A glycine, the one residue with no side chain, sat between an isoleucine and a leucine in a helix of the target site, with charged residues a turn away. The target was an HTH hxlR-type domain-containing protein from Streptosporangiales, and the binder was an 85-residue minibinder.

Target sequence: MSHQAEADRVLRSLGRDCLEHDPDVLRSVLDRVGDKWSLILIGLLDKGPMRFTELLRTAPGISRRMLTLTLRSLERDGLVKRVIYPESPPRVEYEVTPFGRTLSEPVLALTRWAADNQDTIRANRHAFDKAAGFDGDDLG

Starting binder sequence: SFSMELLLLFIYQNIGEEFYNKVLEELEKYKNGEKTEEEVLDELIKFRYRQMKEEGKGDMSEEEIEDELQTKRNFLKRVVSFVFD

The predicted pose of the binder on its target:
């Protein structure tokens, strides 16, 4: 029996509900939300399937390596799927999955939080930058 | 829409605020019927070309600049497609 299973049992006995959040899955999801290539590819695919070369020609600045790695990551998490159409020769496209579309709501919620709090964030940044300026150069 | 917001955020973060503001301005003209899709795309590409020349991208050939602008045109076409969604 693993040390992880023992720790989980102990934490449950202490009244914590730590098993509601798999830390590896939570980290992966947060990485996707913070990853510009993951989000832009989902946005591009929202209008329909695209081939690898179409994505490469549409996403500004993405390399073949980065596109390959990002698509593999999205596919591994089930957010995007690779679809092979039985044509001659076969056509391969990528599309966002129904599960991948569920990412819209949490990202929009975060966007709304940022919009609702932008004045507070700007004020906090200004105060921080002013305090730092007492110890250094003006930010002008 | 959600997808439009993601693509616009990408522009802000990776191309810059000035271009982002120009995109918003042109999208509004498209939404209001003042410009067609092609007119918006042409203006945005012209604006970006001027920016790239000002940024001292002298190491890039005109062909490389045109290729990069074609990619941006493809991307912006996707952005425009979400205006009425």
């Amino acid at each position: 029996m693993s040390h992880q299973a023992e720790a989980d049992r102990v934490l449950r006995s202490l009244g914590r509900d730590c098993l509601e959040h798999d830390p590896d899955v939570l980290r992966s999801v947060l990485d996707r939300v913070g990853d510009k290539w993951s989000l832009i590819l989902i946005g591009l695919l929202d209008k329909g399937p695209m081939r690898f070369t179409e994505l490469l020609r549409t996403a500004p600045g993405i390399s073949r390596r980065m596109l390959t790695l990002t698509l593999r990551s999205l596919e591994r998490d089930g957010l995007v799927k690779r679809v092979i159409y039985p044509e001659s020769p076969p056509r391969v496209e990528y599309e966002v999955t129904p599960f991948g579309r569920t990412l819209s709501e949490p990202v929009l919620a975060l966007t709304r939080w940022a919009a609702d709090n932008q004045d507070t964030i700007r004020a906090n940044r200004h105060a921080f930058d002013k305090a730092a300026g007492f110890d250094g150069d003006d930010l002008g | 829409s959600f997808s439009m917001e993601l693509l616009l955020l990408f522009i802000y973060q990776n191309i810059g605020e000035e271009f982002y503001n120009k995109v918003l301005e042109e999208l509004e003209k498209y939404k209001n019927g003042e410009k067609t899709e092609e007119e918006v795309l042409d203006e945005l590409i012209k604006f970006r070309y001027r920016q790239m020349k000002e940024e001292g991208k002298g190491d890039m050939s005109e062909e490389e600049i045109e290729d990069e602008l074609q990619t941006k045109r493809n991307f912006l076409k996707r952005v425009v497609s979400f205006v009425f969604d």

All structures and binding effects described here were computed, not measured. Each round mutated the parent, meaning the best binder so far, and was judged against it.

## Round 1: Phe75Met

Phe75Met, in binder helix 4, reduced predicted binding. Neither design could be placed reliably on the target, so contacts offered no explanation.

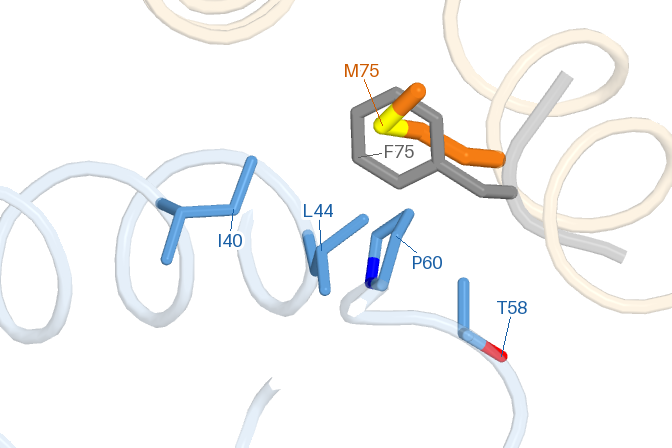
Phe75Met near target Ile40, Leu44, Thr58 and Pro60, with the old side chain gray, the new one orange and target residues blue. These views use one predicted model apiece and draw its polar contacts as dashes; the discussion ignores those that don't recur across predictions.

## Round 2: Phe10Tyr and Phe82Pro

Phe10Tyr in helix 1 and Phe82Pro in helix 4 were together predicted to be deleterious. The binding mode remained uncertain. Proline tends to disrupt helices, but its effect could not be separated from the tyrosine's.

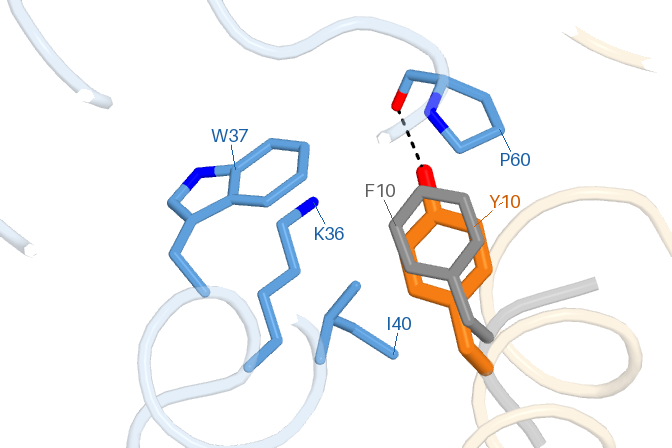
Phe10Tyr near target Lys36, Trp37, Ile40 and Pro60.

## Round 3: Ser81Ala

Ser81Ala was predicted to impair binding. It removed a hydroxyl from helix 4, but without a trustworthy model of the complex, that group's role was unclear.

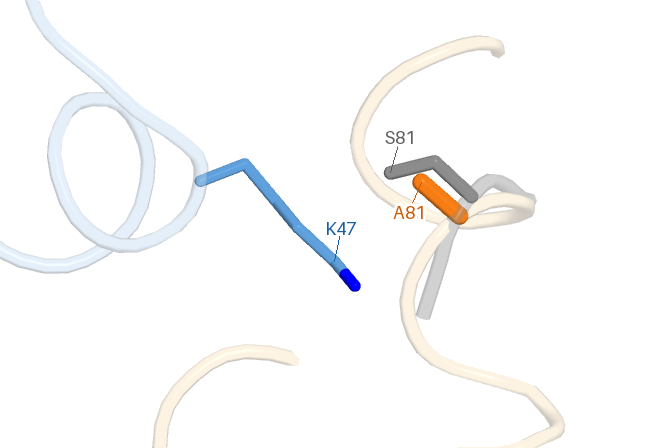
Ser81Ala beside target Lys47.

## Round 4: Lys72Leu

Lys72Leu improved predicted binding and was carried forward. The previous parent had no reliable placement, and the new leucine made no consistent target contact. Any benefit may have been indirect, perhaps through stabilizing helix 4.

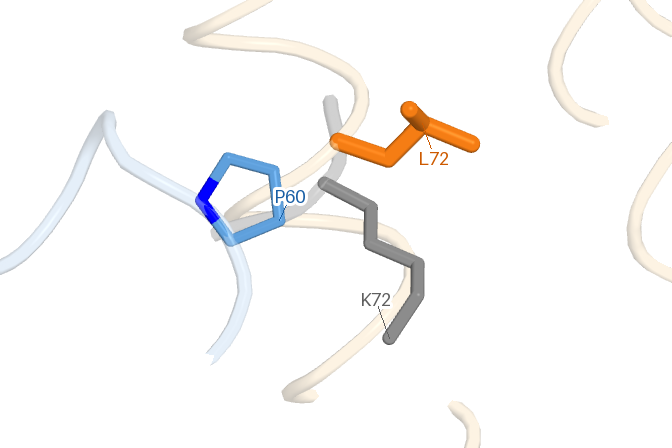
Lys72Leu with target Pro60.

## Round 5: Phe2Asn

Predicted binding was greatly improved by Phe2Asn, which joined Leu72 in the parent. At the start of helix 1, phenylalanine had rested against target Ser104, Val107 and Leu108. Asparagine still touched Ser104 and Leu108 and formed hydrogen bonds with Ser104 and Glu105, suggesting that a small amide suited this partly polar patch.

Elsewhere, binder Leu7 gained contact with target Ile40 and binder Phe10 with Lys36. Binder Thr71 traded target Pro60 for Arg57, and binder Ser3 left Gly43.

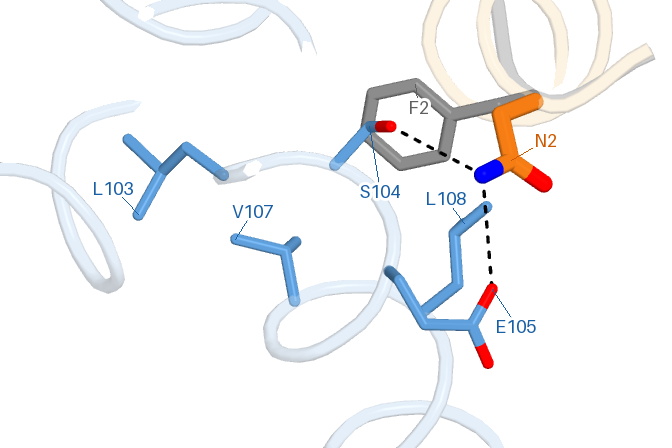
Phe2Asn among target Ser104, Glu105, Val107 and Leu108.

## Round 6: Leu7Thr

Leu7Thr, in helix 1, was predicted to be strongly deleterious. Leucine had covered target Ile40, Gly43 and Leu44, whereas the shorter, more polar threonine reached only Ile40, probably leaving a hydrophobic patch poorly filled. Binder Asp85 also came close to the like charge of target Asp46.

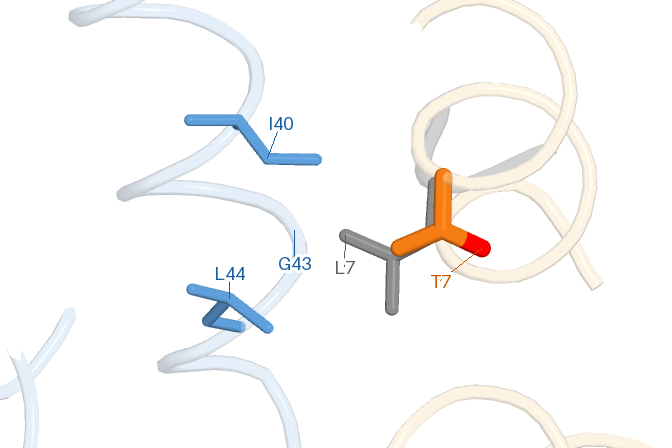
Leu7Thr facing target Ile40, Gly43 and Leu44.

## Round 7: Leu7Met

With Leu7Met, predicted binding was reduced. Methionine retained target Ile40 and Gly43 but lost Leu44. Binder Ser3 regained target Gly43, while binder Ser81 stopped packing against Lys47. Hydrophobicity alone seemed insufficient here, and leucine's branched shape probably mattered too.

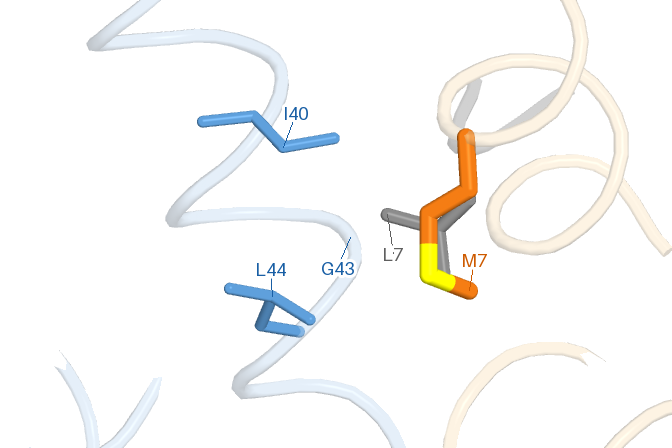
Leu7Met facing target Ile40, Gly43 and Leu44.

## Round 8: Leu9Phe and Asp85Arg

Combining Leu9Phe and Asp85Arg sharply reduced predicted binding. In helix 1, either residue at position 9 touched target Thr111. At the binder's tail, Asp85 had formed a salt bridge with target Lys47, while arginine found no lasting partner. Binder Phe10 also lost target Lys36, and binder Ser3 gained Gly43. Charge reversal was a plausible cause, although neither mutation was tested alone.

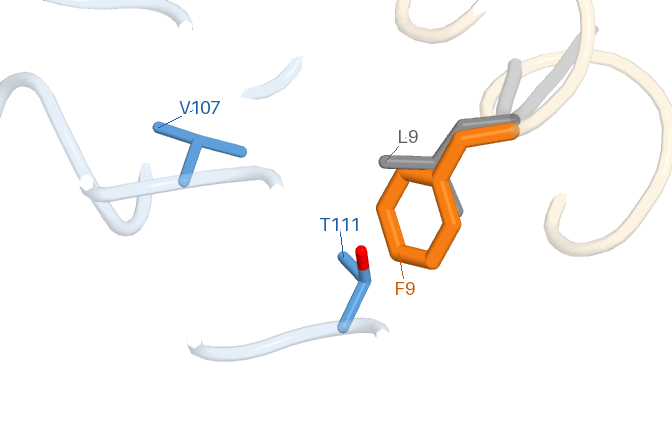
Leu9Phe near target Val107 and Thr111.

## Round 9: Arg78Leu

Arg78Leu, in helix 4, was predicted to be roughly neutral, and the parent kept arginine. Leucine preserved the packing against target Leu44, Lys47 and Met50 but lost the hydrogen bond to the Leu44 backbone, and binder Ser81 no longer lay against Lys47. Arginine's nonpolar stem may therefore have mattered more than its charged tip.

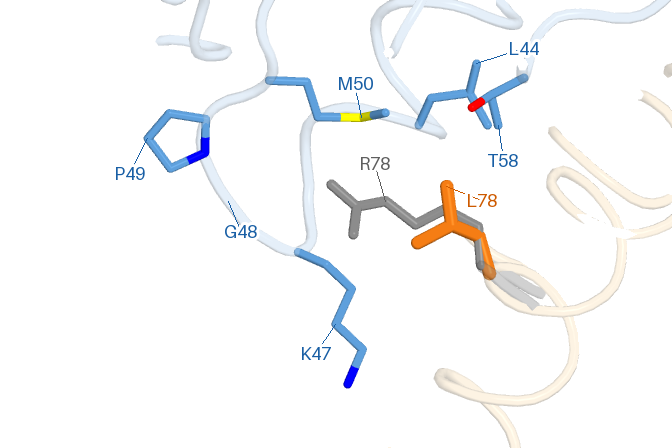
Arg78Leu among target Leu44, Lys47, Gly48 and Met50.

## Round 10: Asn2Tyr

Asn2Tyr was predicted to impair binding. Tyrosine lay against target Ser104, Glu105 and Leu108 without asparagine's hydrogen bonds. As with the original phenylalanine, a large ring appeared to fit less well than a compact amide.

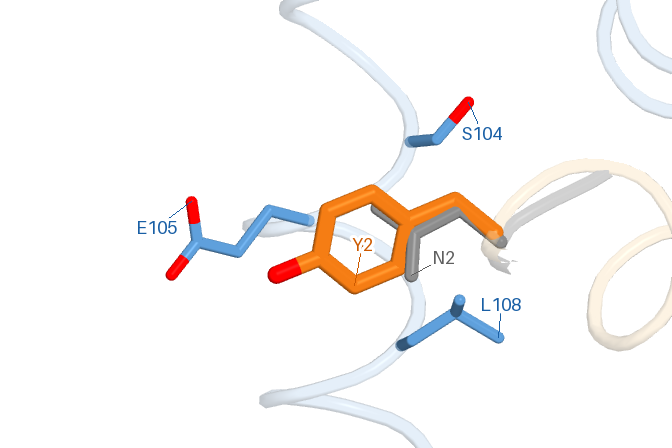
Asn2Tyr beside target Ser104, Glu105 and Leu108.

## Round 11: Asn2Met and Leu7Arg

Predicted binding was greatly reduced by Asn2Met with Leu7Arg. In the parent, Asn2 had hydrogen-bonded to target Ser104 and Glu105, and Leu7 had covered the patch around target Gly43. The variant could not be positioned with confidence. Losing the amide and putting a charge on a nonpolar surface could both have contributed.

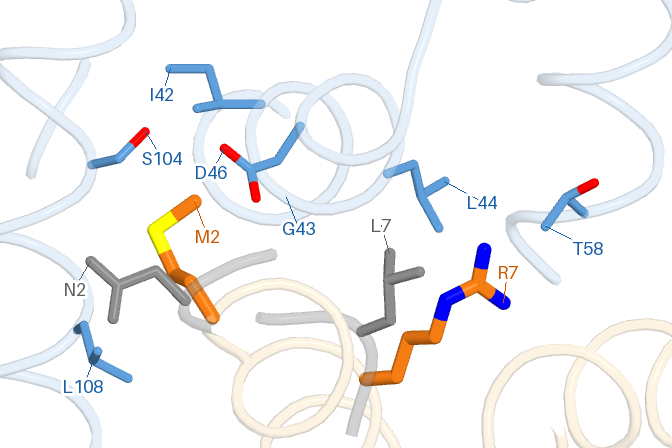
Asn2Met and Leu7Arg with target residues including Gly43, Leu44, Ser104 and Leu108.

## Round 12: Ser3Gly and Glu5Gln

Ser3Gly and Glu5Gln, both in helix 1, were jointly predicted to be beneficial and entered the parent. Serine had touched and hydrogen-bonded to target Asp46, and glycine bonded to it through the backbone. Glutamine, like glutamate, rested on target Leu108.

Binder Leu6 gained contacts with target Ile42 and Gly43. Glycine may have let the helix settle closer, or removing the charge at position 5 may have helped; the pairing left this unresolved.

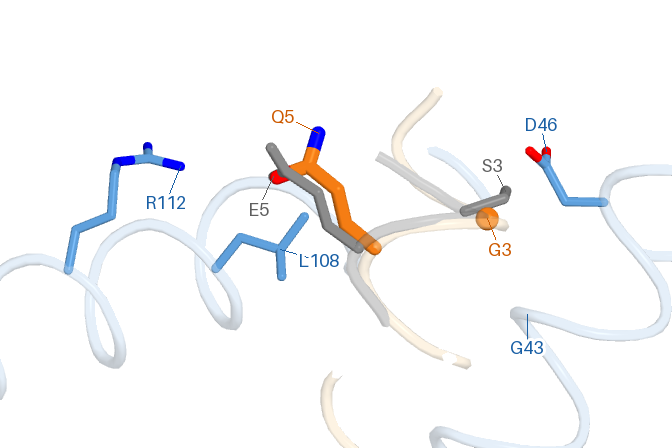
Ser3Gly and Glu5Gln near target Gly43, Asp46, Leu108 and Arg112.

## Round 13: Gln5Ile and Phe10Tyr

Together, Gln5Ile and Phe10Tyr were predicted to impair binding severely. Isoleucine kept the contact with target Leu108. Phe10 had nestled against target Trp37, Ile40 and Pro60, whereas tyrosine lost Trp37 and added a hydrogen bond to the Pro60 backbone.

Binder Leu6, Asn14 and Thr71 also lost contact with target Leu108, Lys36 and Arg57, respectively. Accommodating the hydroxyl may have shifted the interface, though isoleucine could have shared the blame.

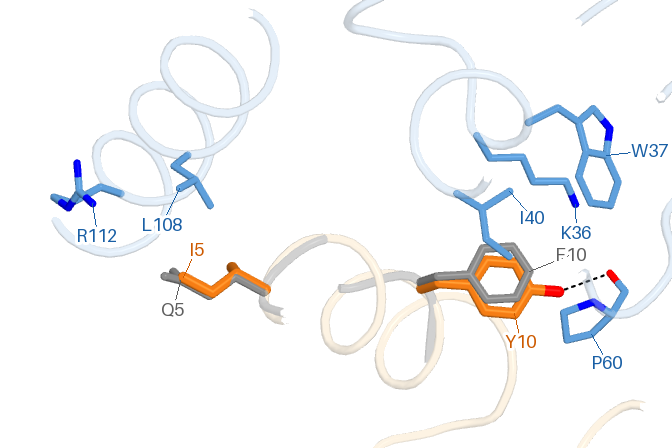
Phe10Tyr and Gln5Ile with target Lys36, Trp37, Ile40, Pro60, Leu108 and Arg112.

## Round 14: Leu6Ala and Phe75Val

Leu6Ala with Phe75Val greatly reduced predicted binding. Leu6 had spanned target Ile42, Gly43, Val107 and Leu108, while Phe75 had covered target Ile40, Leu44, Thr58 and Pro60. With both shortened, no dependable binding mode remained, probably because hydrophobic packing was lost at one or both positions.

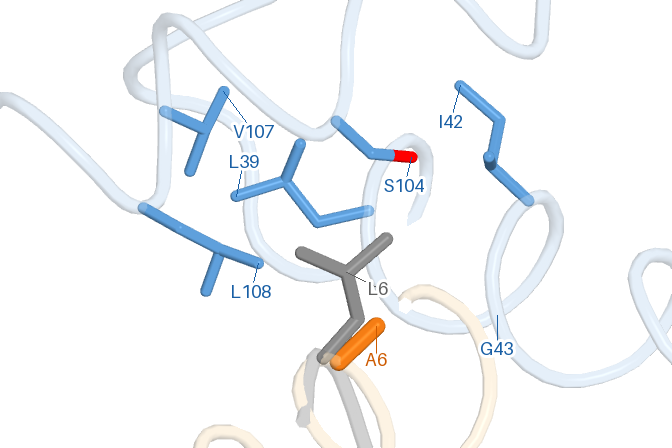
Leu6Ala, with the variant overlaid on the parent's pose, near target Ile42, Gly43, Val107 and Leu108.

## Round 15: Phe82Val

Phe82Val was predicted to be strongly deleterious. The ring had lain across target Asp46 and Lys47, but valine reached only Lys47. Binder Arg78 and Ser81 also lost their packing against that lysine, and binder Thr71 lost target Arg57. The large ring therefore seemed to help seat much of helix 4.

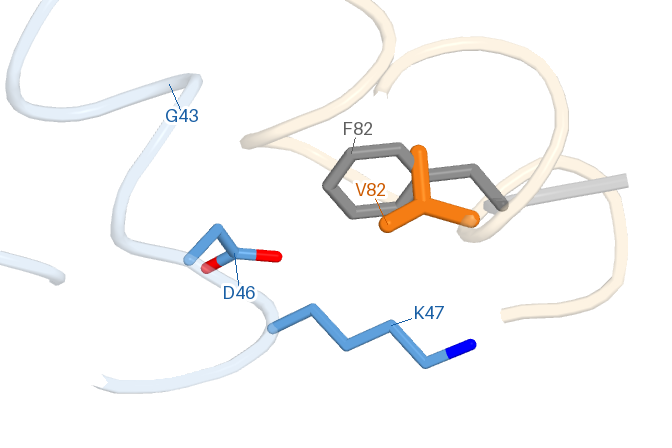
Phe82Val beside target Gly43, Asp46 and Lys47.

## Round 16: Asn2Lys

Asn2Lys reduced predicted binding. In this parent, asparagine touched target Ser104 and Leu108 without its earlier hydrogen bonds. Lysine kept those contacts and added packing and a salt bridge with Glu105. Ordering and partly desolvating a long, charged side chain may have cost more than the bridge returned.

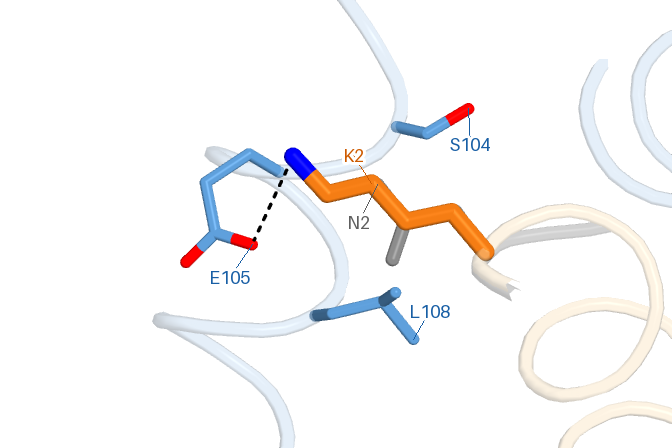
Asn2Lys beside target Ser104, Glu105 and Leu108.

## Round 17: Gly3Asn

Predicted binding was sharply reduced by Gly3Asn. Asparagine touched and hydrogen-bonded to target Asp46 in place of glycine's backbone bond. However, binder Asn2 lost target Ser104 and binder Leu6 lost Ile42 and Gly43, while binder Thr71 gained Pro60. A side chain here probably held helix 1 away from the target, consistent with Leu6 lacking the same contacts when position 3 was serine.

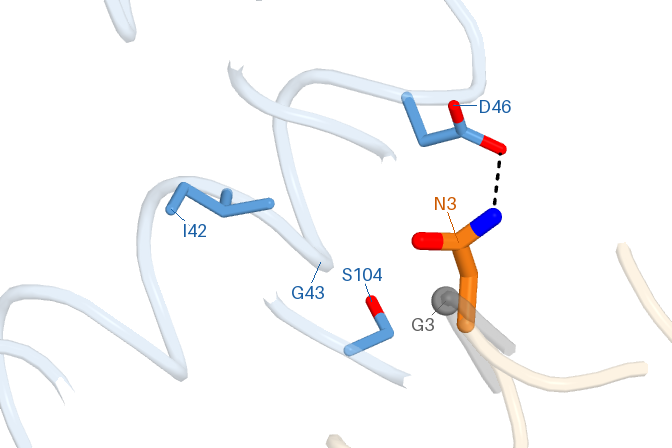
Gly3Asn among target Ile42, Gly43, Asp46 and Ser104.

## The best design and what the predictions favored

The best design carried Phe2Asn, Ser3Gly, Glu5Gln and Lys72Leu. Its predicted binding was greatly improved over the start, and its interface was modelled with confidence.

Final binder sequence: SNGMQLLLLFIYQNIGEEFYNKVLEELEKYKNGEKTEEEVLDELIKFRYRQMKEEGKGDMSEEEIEDELQTLRNFLKRVVSFVFD

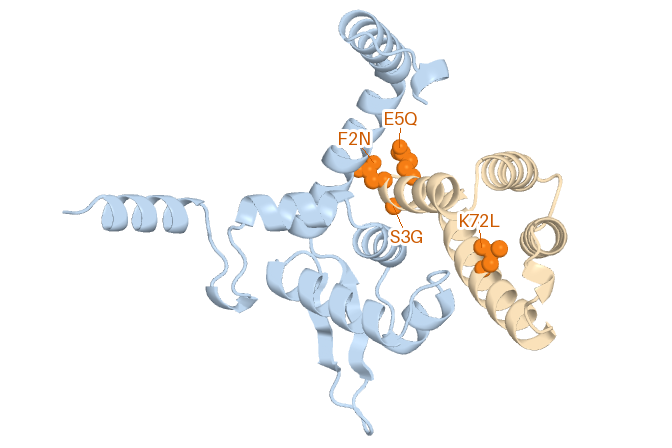
The final complex, with the target pale blue, the binder pale orange and side chains differing from the start as orange spheres.

The predictions favored a hydrophobic core built from binder helices 1 and 4. Leu7 covered target Ile40, Gly43 and Leu44, and binder Phe82 lay across Asp46 and Lys47. Binder Leu6, Phe10 and Phe75 extended this packing, although the evidence for Leu6 and Phe10 came from paired mutations. Position 78 accepted either arginine or leucine, and leucine was preferred to lysine at 72 despite making no steady contact.

Around that core, the models favored a compact polar asparagine at binder position 2 and glycine at 3, and retained an acidic residue at 85 opposite target Lys47. They argued against large side chains at 2, added bulk at 3, polar or charged replacements at 7, and shrinking the core residues. An added hydrogen bond or salt bridge was no guarantee of better predicted binding, and preserving the close fit of both helices appeared to matter more.